Design review: a minibinder for adipocyte enhancer-binding protein 1-like

The starting design is an 84-residue minibinder of helices and strands. It lays its first strand along an exposed strand of the target, adipocyte enhancer-binding protein 1-like from Euteleostomi, or possibly one domain of that protein.

Target sequence: MESHRIEDNQIRASSMLRHGLGAQRGRLNMQAGATEDDYYDGAWCAEDDAQRQWIEVDTRRTTKFTGIITQGRDSSIHDDFVTSFFVGFSNDSQTWTMFTNGYEEMTFHGNVDKDTPVLSELPEPVVARFIRVYPLTWNGSLCMRLEVLGCPVSRECRGLLGSRRG

Starting binder: SRERRLMERYRRELEEAAGSGLSPREIAEEMARLVRALHRELPGAQVFLKPTREGHRALVMFGNGEFVVPMSREVYEHLVAALQ

Co-folded model of the target and the binder:
């Protein structure tokens, strides 16, 4: 499985709870106070009362997605994390195909605390450009950090076998 | 509002296409054309293609409005392909 760093302009979200908790704060291992403005925490957090919240990553090219790593909010006082979610895929960020278990939308198990990363492997790889996480249940506020796993469709993913690329 | 009227128009047109009695491929082509037009007229609209064992559907959302268009498995498969 391969990952690469998500740049700020590759990540969007449906809403934010406040300034300082926007989508760009939702990168894996983002820490509170990563900027000089102490009011920034380490996560994306959604608005409290909006329906169907999501966070979206644009890999900017067709990608064979293999999984997602999720984390909760890095905060000294908030214990916020997503505990379950759906995943959707798109080639244009407007029409979405939801990942299913063959019968219905698949529920992925998320985090169990705010700090520990959790890997959610796709049972089958998905070829697309955009991936969205749709949180279903959470502790505290709806907050998360994430990383997407996959490789360009032009080559095979190296997976856990591979150290050849470094 | 204009957005609510467009949503109702697209609901109606998508339902008419799905119930038109044309072949699954022809229905899917018409529905794909309608989805592309919807995205041009309402760029914030989101379409979710949801396969299930008991039924396949498109869920269309804009703001607080939404509607569902059921379709056969064959139409669904052609529609997914056409919108890629």
């Amino acid at each position: 499985m391969e990952s690469h760093r998500i740049e700020d302009n590759q990540i969007r979200a449906s809403s934010m709870l406040r300034h300082g908790l926007g989508a760009q704060r939702g990168r894996l291992n983002m820490q509170a106070g990563a900027t000089e403005d102490d009011y920034y925490d380490g996560a994306w957090c959604a608005e409290d009362d909006a329906q169907r919240q999501w966070i979206e990553v644009d890999t900017r090219r067709t990608t064979k997605f293999t999984g997602i790593i999720t984390q909760g909010r890095d905060s000294s006082i908030h214990d916020d994390f997503v505990t379950s979610f759906f995943v959707g895929f798109s080639n244009d960020s407007q029409t979405w195909t939801m990942f299913t278990n063959g019968y219905e939308e698949m529920t992925f198990h998320g985090n169990v605390d705010k700090d520990t990363p959790v890997l959610s492997e796709l049972p089958e790889p998905v070829v697309a450009r955009f991936i969205r996480v749709y949180p279903l249940t959470w502790n505290g506020s709806l907050c998360m950090r994430l990383e997407v796993l996959g490789c360009p469709v032009s080559r095979e993913c190296r997976g856990l076998l591979g150290s050849r690329r470094g | 509002s204009r957005e609510r009227r467009l949503m109702e128009r697209y609901r109606r047109e998508l339902e008419e296409a799905a119930g038109s009695g044309l072949s699954p491929r022809e229905i899917a082509e018409e529905m794909a054309r309608l989805v592309r037009a919807l995205h041009r007229e309402l760029p914030g609209a989101q379409v979710f293609l949801k396969p299930t064992r008991e039924g396949h559907r498109a869920l269309v959302m804009f703001g607080n409005g939404e509607f569902v268009v059921p379709m056969s498995r064959e139409v669904y498969e052609h529609l997914v392909a056409a919108l890629q």

All structures and outcomes here are computed predictions, untested by experiment.

Binder Val47 and Leu49 pair their backbones with target Gln94 and Trp96 and rest against target Thr95, to which binder His39 hydrogen-bonds. On the strand's other face, binder Phe48 covers target Trp96, Met98 and Tyr134, and binder Lys50 forms a salt bridge with target Glu105. Each round edits the binder, starting from the best design so far, called the parent.

Round 1. With Val35 to Ser and Leu59 to Arg, affinity probably sinks below the parent's. Val35, in the second helix, only grazed target Thr95, and Leu59, in the second strand, grazed target Arg52. The variant has no reliable placement. Two polar replacements may weaken the binder's own packing, and the new arginine could repel the target's.

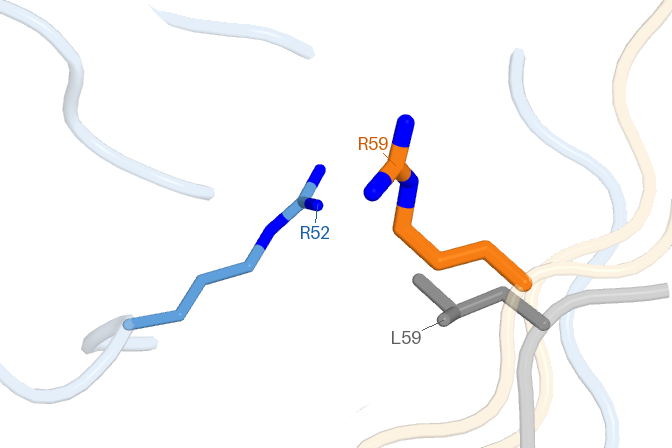
Leu59 to Arg beside target Arg52, with the old side chain gray, the new one orange and target residues blue. Here and below, any dashes link polar atoms that lie close in one sampled model; the discussion ignores those that don't recur across predictions.

Round 2. The variant with Gln46 to Lys and Pro51 to Gln is a weaker predicted binder than the parent. Gln46 hydrogen-bonded to target Ser93, Trp96 and Arg132, while Pro51 lay against target Thr100. The new binding arrangement is uncertain, but a lysine near Arg132 would bring like charges together.

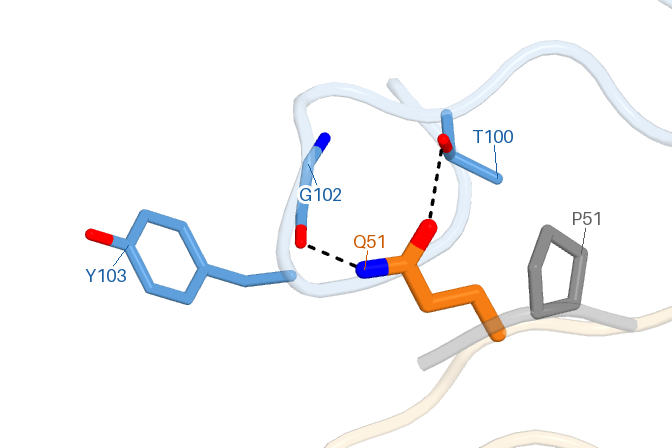
Pro51 to Gln near target Thr100, Gly102 and Tyr103.

Round 3. Applied to the parent, Pro43 to Glu, Gln46 to Glu, Pro51 to Val and Met61 to Glu are predicted to disfavor binding. All four sites touched the target, including the Pro43 backbone at target Gln94 and Met61 at target Arg52. Without a dependable model of the complex, no single edit can be blamed.

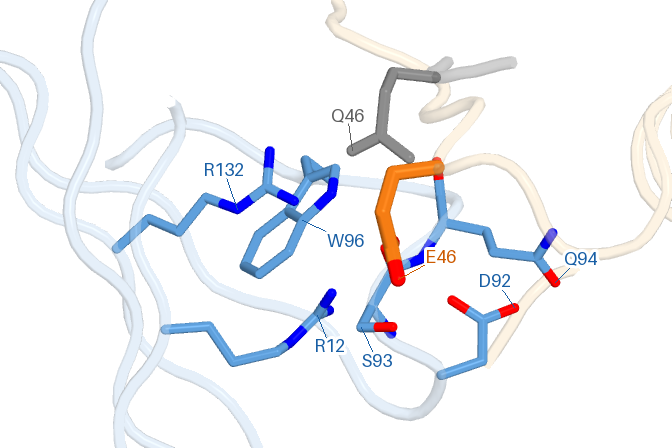
Gln46 to Glu, overlaid on the parent's pose near target Ser93, Trp96 and Arg132.

Round 4. After Pro43 to Thr and Arg53 to Lys, affinity probably stays level with the parent's. Both loop residues made backbone hydrogen bonds, to target Gln94 and Tyr103 respectively, which other side chains could in principle preserve. The variant's placement is doubtful, so this is weak evidence of tolerance, and the parent stays.

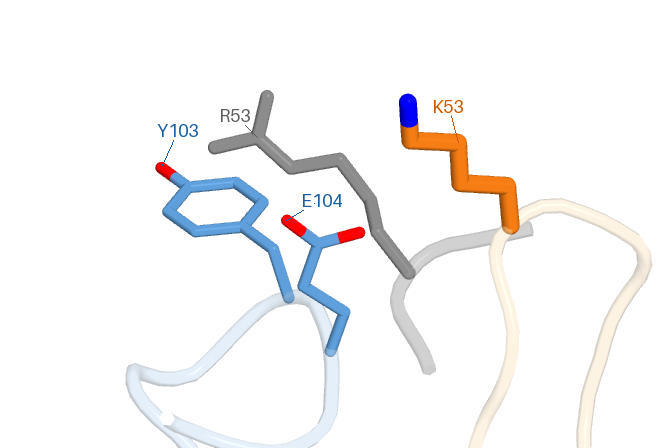
Arg53 to Lys, overlaid on the parent's pose beside target Tyr103 and Glu104.

Round 5. Set against the parent, the His39 to Arg and Met61 to Gln variant is expected to bind more weakly. His39 fitted against target Gln94 and bonded to Thr95, and Met61 leaned on target Arg52. A long arginine may not reproduce the compact ring's fit, though no trustworthy pose is available to show it.

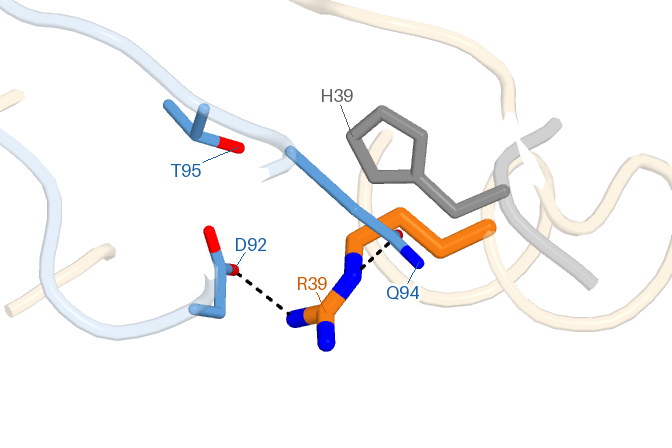
His39 to Arg near target Asp92, Gln94 and Thr95.

Round 6. Together, Lys50 to Glu, Thr52 to Ser, Met61 to Gln and Gly65 to Asn are binding-neutral in the prediction. Glu50 gains a salt bridge to target Arg52 but now sits near the like charge of target Glu105, mirroring lysine's situation, so the effects plausibly cancel. Binder Ser52 still just brushes target Tyr103, and Asn65 makes no lasting contact. Gln61 leaves target Arg52, and binder Arg53 loses its backbone bond to Tyr103. The parent is retained.

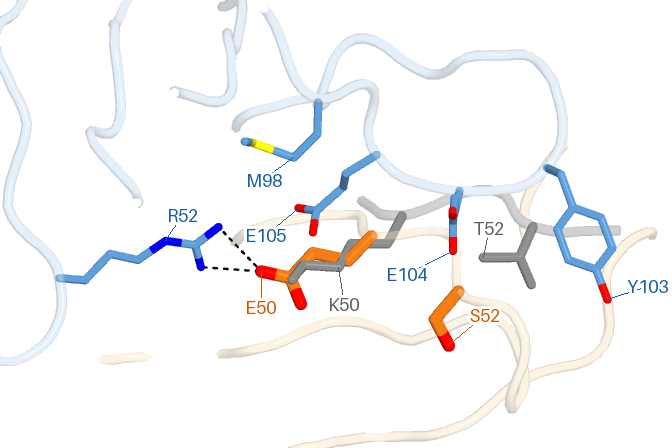
Lys50 to Glu and Thr52 to Ser near target Arg52, Tyr103 and Glu105.

Round 7. With Gln46 to Glu and Ala58 to Val, affinity probably rises above the parent's. Glu46 trades glutamine's hydrogen bonds for a salt bridge with target Arg132, while Val58, in the second strand, stays clear of the target. The charge pair is the likelier cause, although it is not isolated and did not rescue round 3. Binder Lys50 loses its packing on target Glu105, and binder Arg53 its backbone bond to Tyr103. Both edits carry forward.

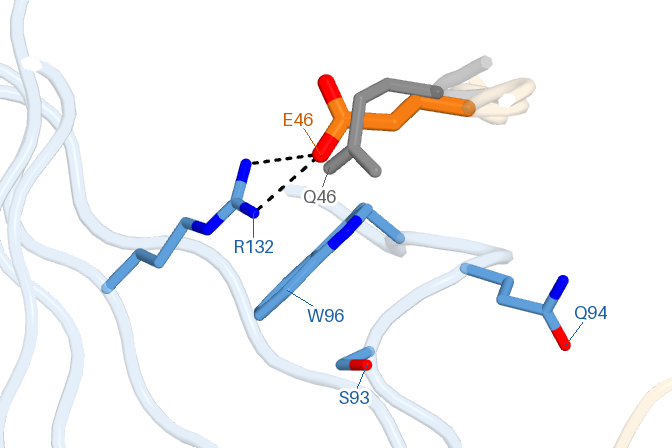
Gln46 to Glu among target Ser93, Gln94, Trp96 and Arg132.

Round 8. The variant carrying His39 to Phe, Glu46 to Arg, Phe48 to Lys and Pro51 to Lys is a far weaker predicted binder than the parent. It cannot be placed with confidence. Arg46 would face its former partner, target Arg132, with a like charge, and Lys48 would put another positive charge on target Trp96 and Tyr134. Phe39 also cannot make histidine's hydrogen bond, and Lys51 replaces the ring that met target Thr100.

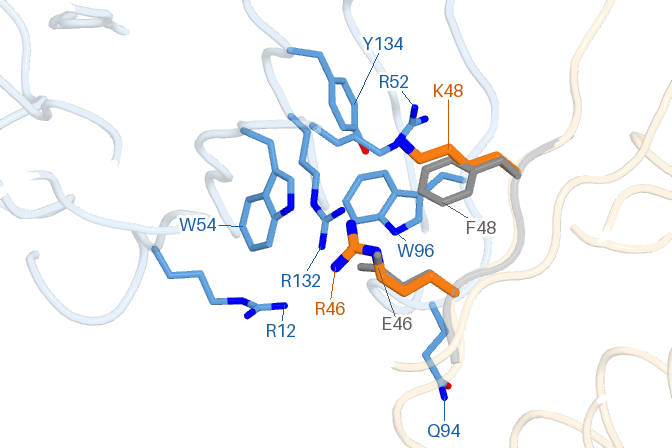
Phe48 to Lys and Glu46 to Arg, overlaid on the parent's pose near target Trp96, Arg132 and Tyr134.

Round 9. Applied to the parent, Gly19 to Ala, Glu46 to Gln, Val58 to Ala and Gly65 to Met disfavor modelled binding. Gln46 recovers its original hydrogen bonds but gives up the salt bridge to target Arg132. The other three sites have no steady target contact. This supports glutamate at 46, though Val58 is again changed alongside it.

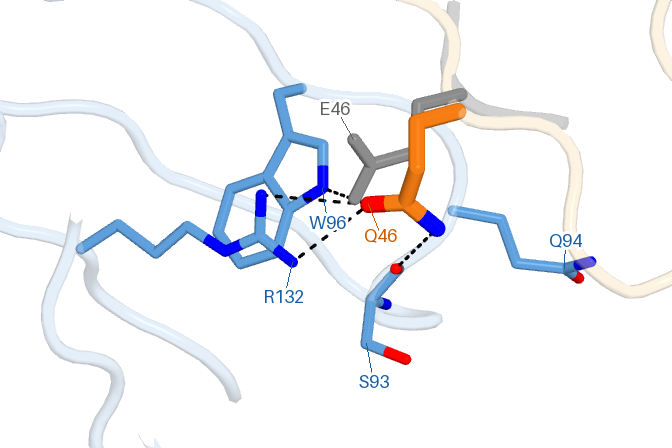
Glu46 to Gln near target Ser93, Trp96 and Arg132.

Round 10. With Leu49 to Phe, Lys50 to Leu, Pro51 to Asn and Arg53 to Asn, affinity probably falls far below the parent's. These residues met target Thr95 and Trp96, Glu105, Thr100 and Glu104 respectively, and no clear binding mode survives. Leucine cannot keep the Glu105 salt bridge, and phenylalanine may crowd the strand pairing.

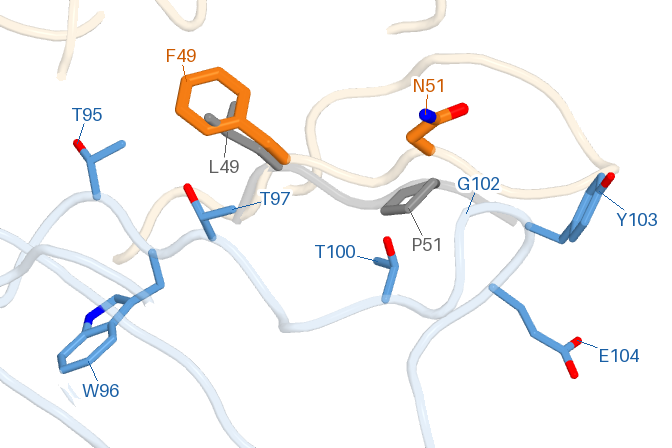
Leu49 to Phe and Pro51 to Asn along target Thr95, Trp96, Thr97 and Thr100.

Round 11. The Val47 to Thr and Pro51 to Val variant is a far stronger predicted binder than the parent. Thr47 keeps valine's contacts. Val51 packs against target Thr100 and Tyr103 and forms a backbone hydrogen bond with target Glu105. Binder Leu49 adds one with target Met98, although binder His39 loses its bond to Thr95. Valine suits strands and has the backbone NH that proline lacks, so extended pairing probably explains the gain, even though Val51 did not help enough in round 3. Both edits carry forward.

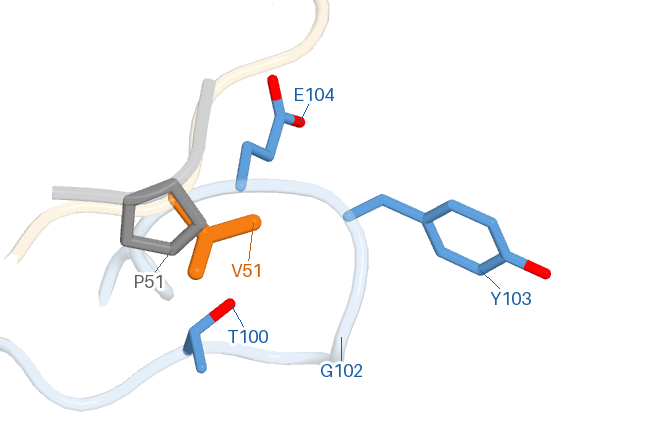
Pro51 to Val beside target Thr100, Gly102, Tyr103 and Glu104.

Round 12. Pro24 to Ala with Gly65 to Gln is computed to disfavor binding. Neither site, in the second helix and third strand, holds a target contact before or after, and binder Val51 even gains packing on target Glu104. The contacts do not explain the loss.

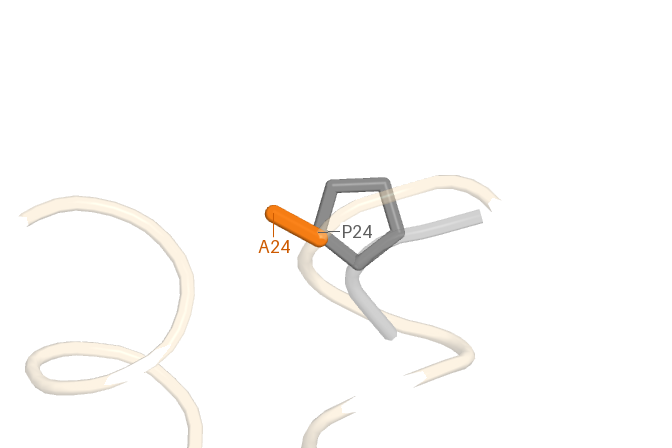
Pro24 to Ala, with no target residue close enough to draw.

Round 13. After Thr47 to Val and His56 to Tyr, affinity probably drops below the parent's. Val47 makes the same contacts as threonine, and Tyr56 only skims target Gly102. Binder His39 regains its bond to Thr95, but binder Leu49 loses its backbone bond to Met98, Arg53 its salt bridge to Glu104, and Leu83 its packing on Thr95. These indirect losses may account for the decline.

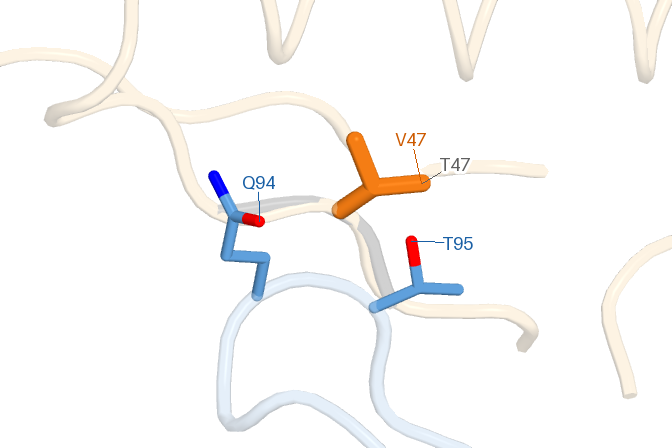
Thr47 to Val beside target Gln94 and Thr95.

Round 14. Compared with the parent, the Leu49 to Ile and Lys50 to Asn variant is expected to be a weaker binder. Ile49 keeps the backbone bond to target Trp96 but loses the one to Met98 and the packing on Thr95, perhaps because it branches closer to the backbone. Asn50 reduces the salt bridge with target Glu105 to a hydrogen bond. Gains by binder His39 at Thr95 and binder Val80 at Thr97 apparently fall short of compensating.

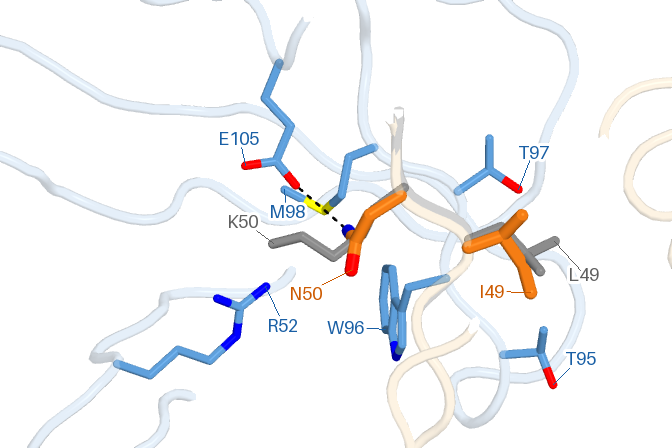
Leu49 to Ile and Lys50 to Asn near target Thr95, Trp96, Met98 and Glu105.

Round 15. Applied to the parent, Glu30 to Arg, Thr47 to Val, Phe48 to Gln and Phe62 to His favor predicted binding. Arg30 and His62 lie off the interface, and Val47 preserves the pairing, which suggests it was not solely responsible in round 13. Gln48 rests on target Met98 instead of Trp96 and Tyr134. Binder Glu46 now packs against Trp96 and Lys50 against Met98, and His39 regains its bond to Thr95. Binder Pro43, Val51 and Leu83 lose contacts with target Gln94, Thr100 and Thr95 respectively. The smaller residue at 48 may let its neighbors settle closer, but no edit is isolated. All four are kept.

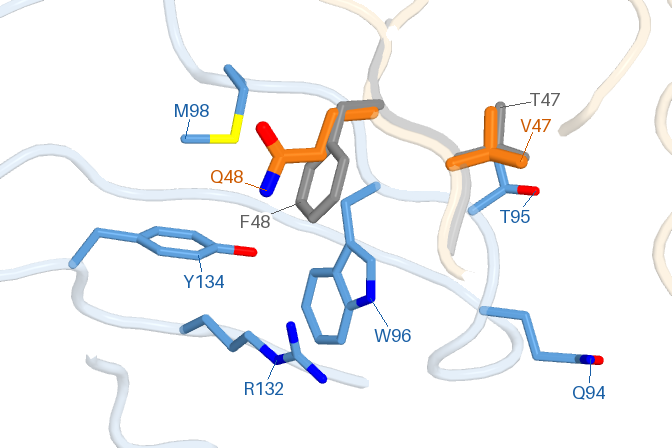
Thr47 to Val and Phe48 to Gln near target Thr95, Trp96, Met98 and Tyr134.

The round 15 design is the best overall, with a confidently modelled interface and far stronger predicted binding than the start.

Final binder: SRERRLMERYRRELEEAAGSGLSPREIAERMARLVRALHRELPGAEVQLKVTREGHRVLVMHGNGEFVVPMSREVYEHLVAALQ

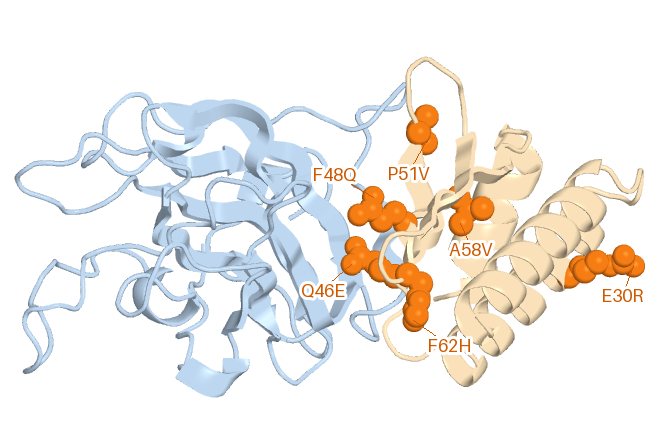
The final complex, with the target pale blue, the binder pale orange and side chains that differ from the start as orange spheres.

The predictions favor a binder strand whose backbone pairs with target Gln94, Trp96, Met98 and Glu105. That means valine or threonine at binder position 47, leucine at 49, and valine rather than proline at 51. They favor glutamate at 46 facing target Arg132, lysine at 50 facing target Glu105, and histidine at 39 beside target Thr95. Position 48 need not be aromatic, since neutral glutamine serves there. At the edges, binder Met61 and Glu66 meet target Arg52, and binder Val80 meets target Thr97. Positive charge at 46 or 48, phenylalanine or isoleucine at 49, and an uncharged residue at 50 appear only in variants predicted to bind more weakly. They are best avoided, though each was tried alongside other edits.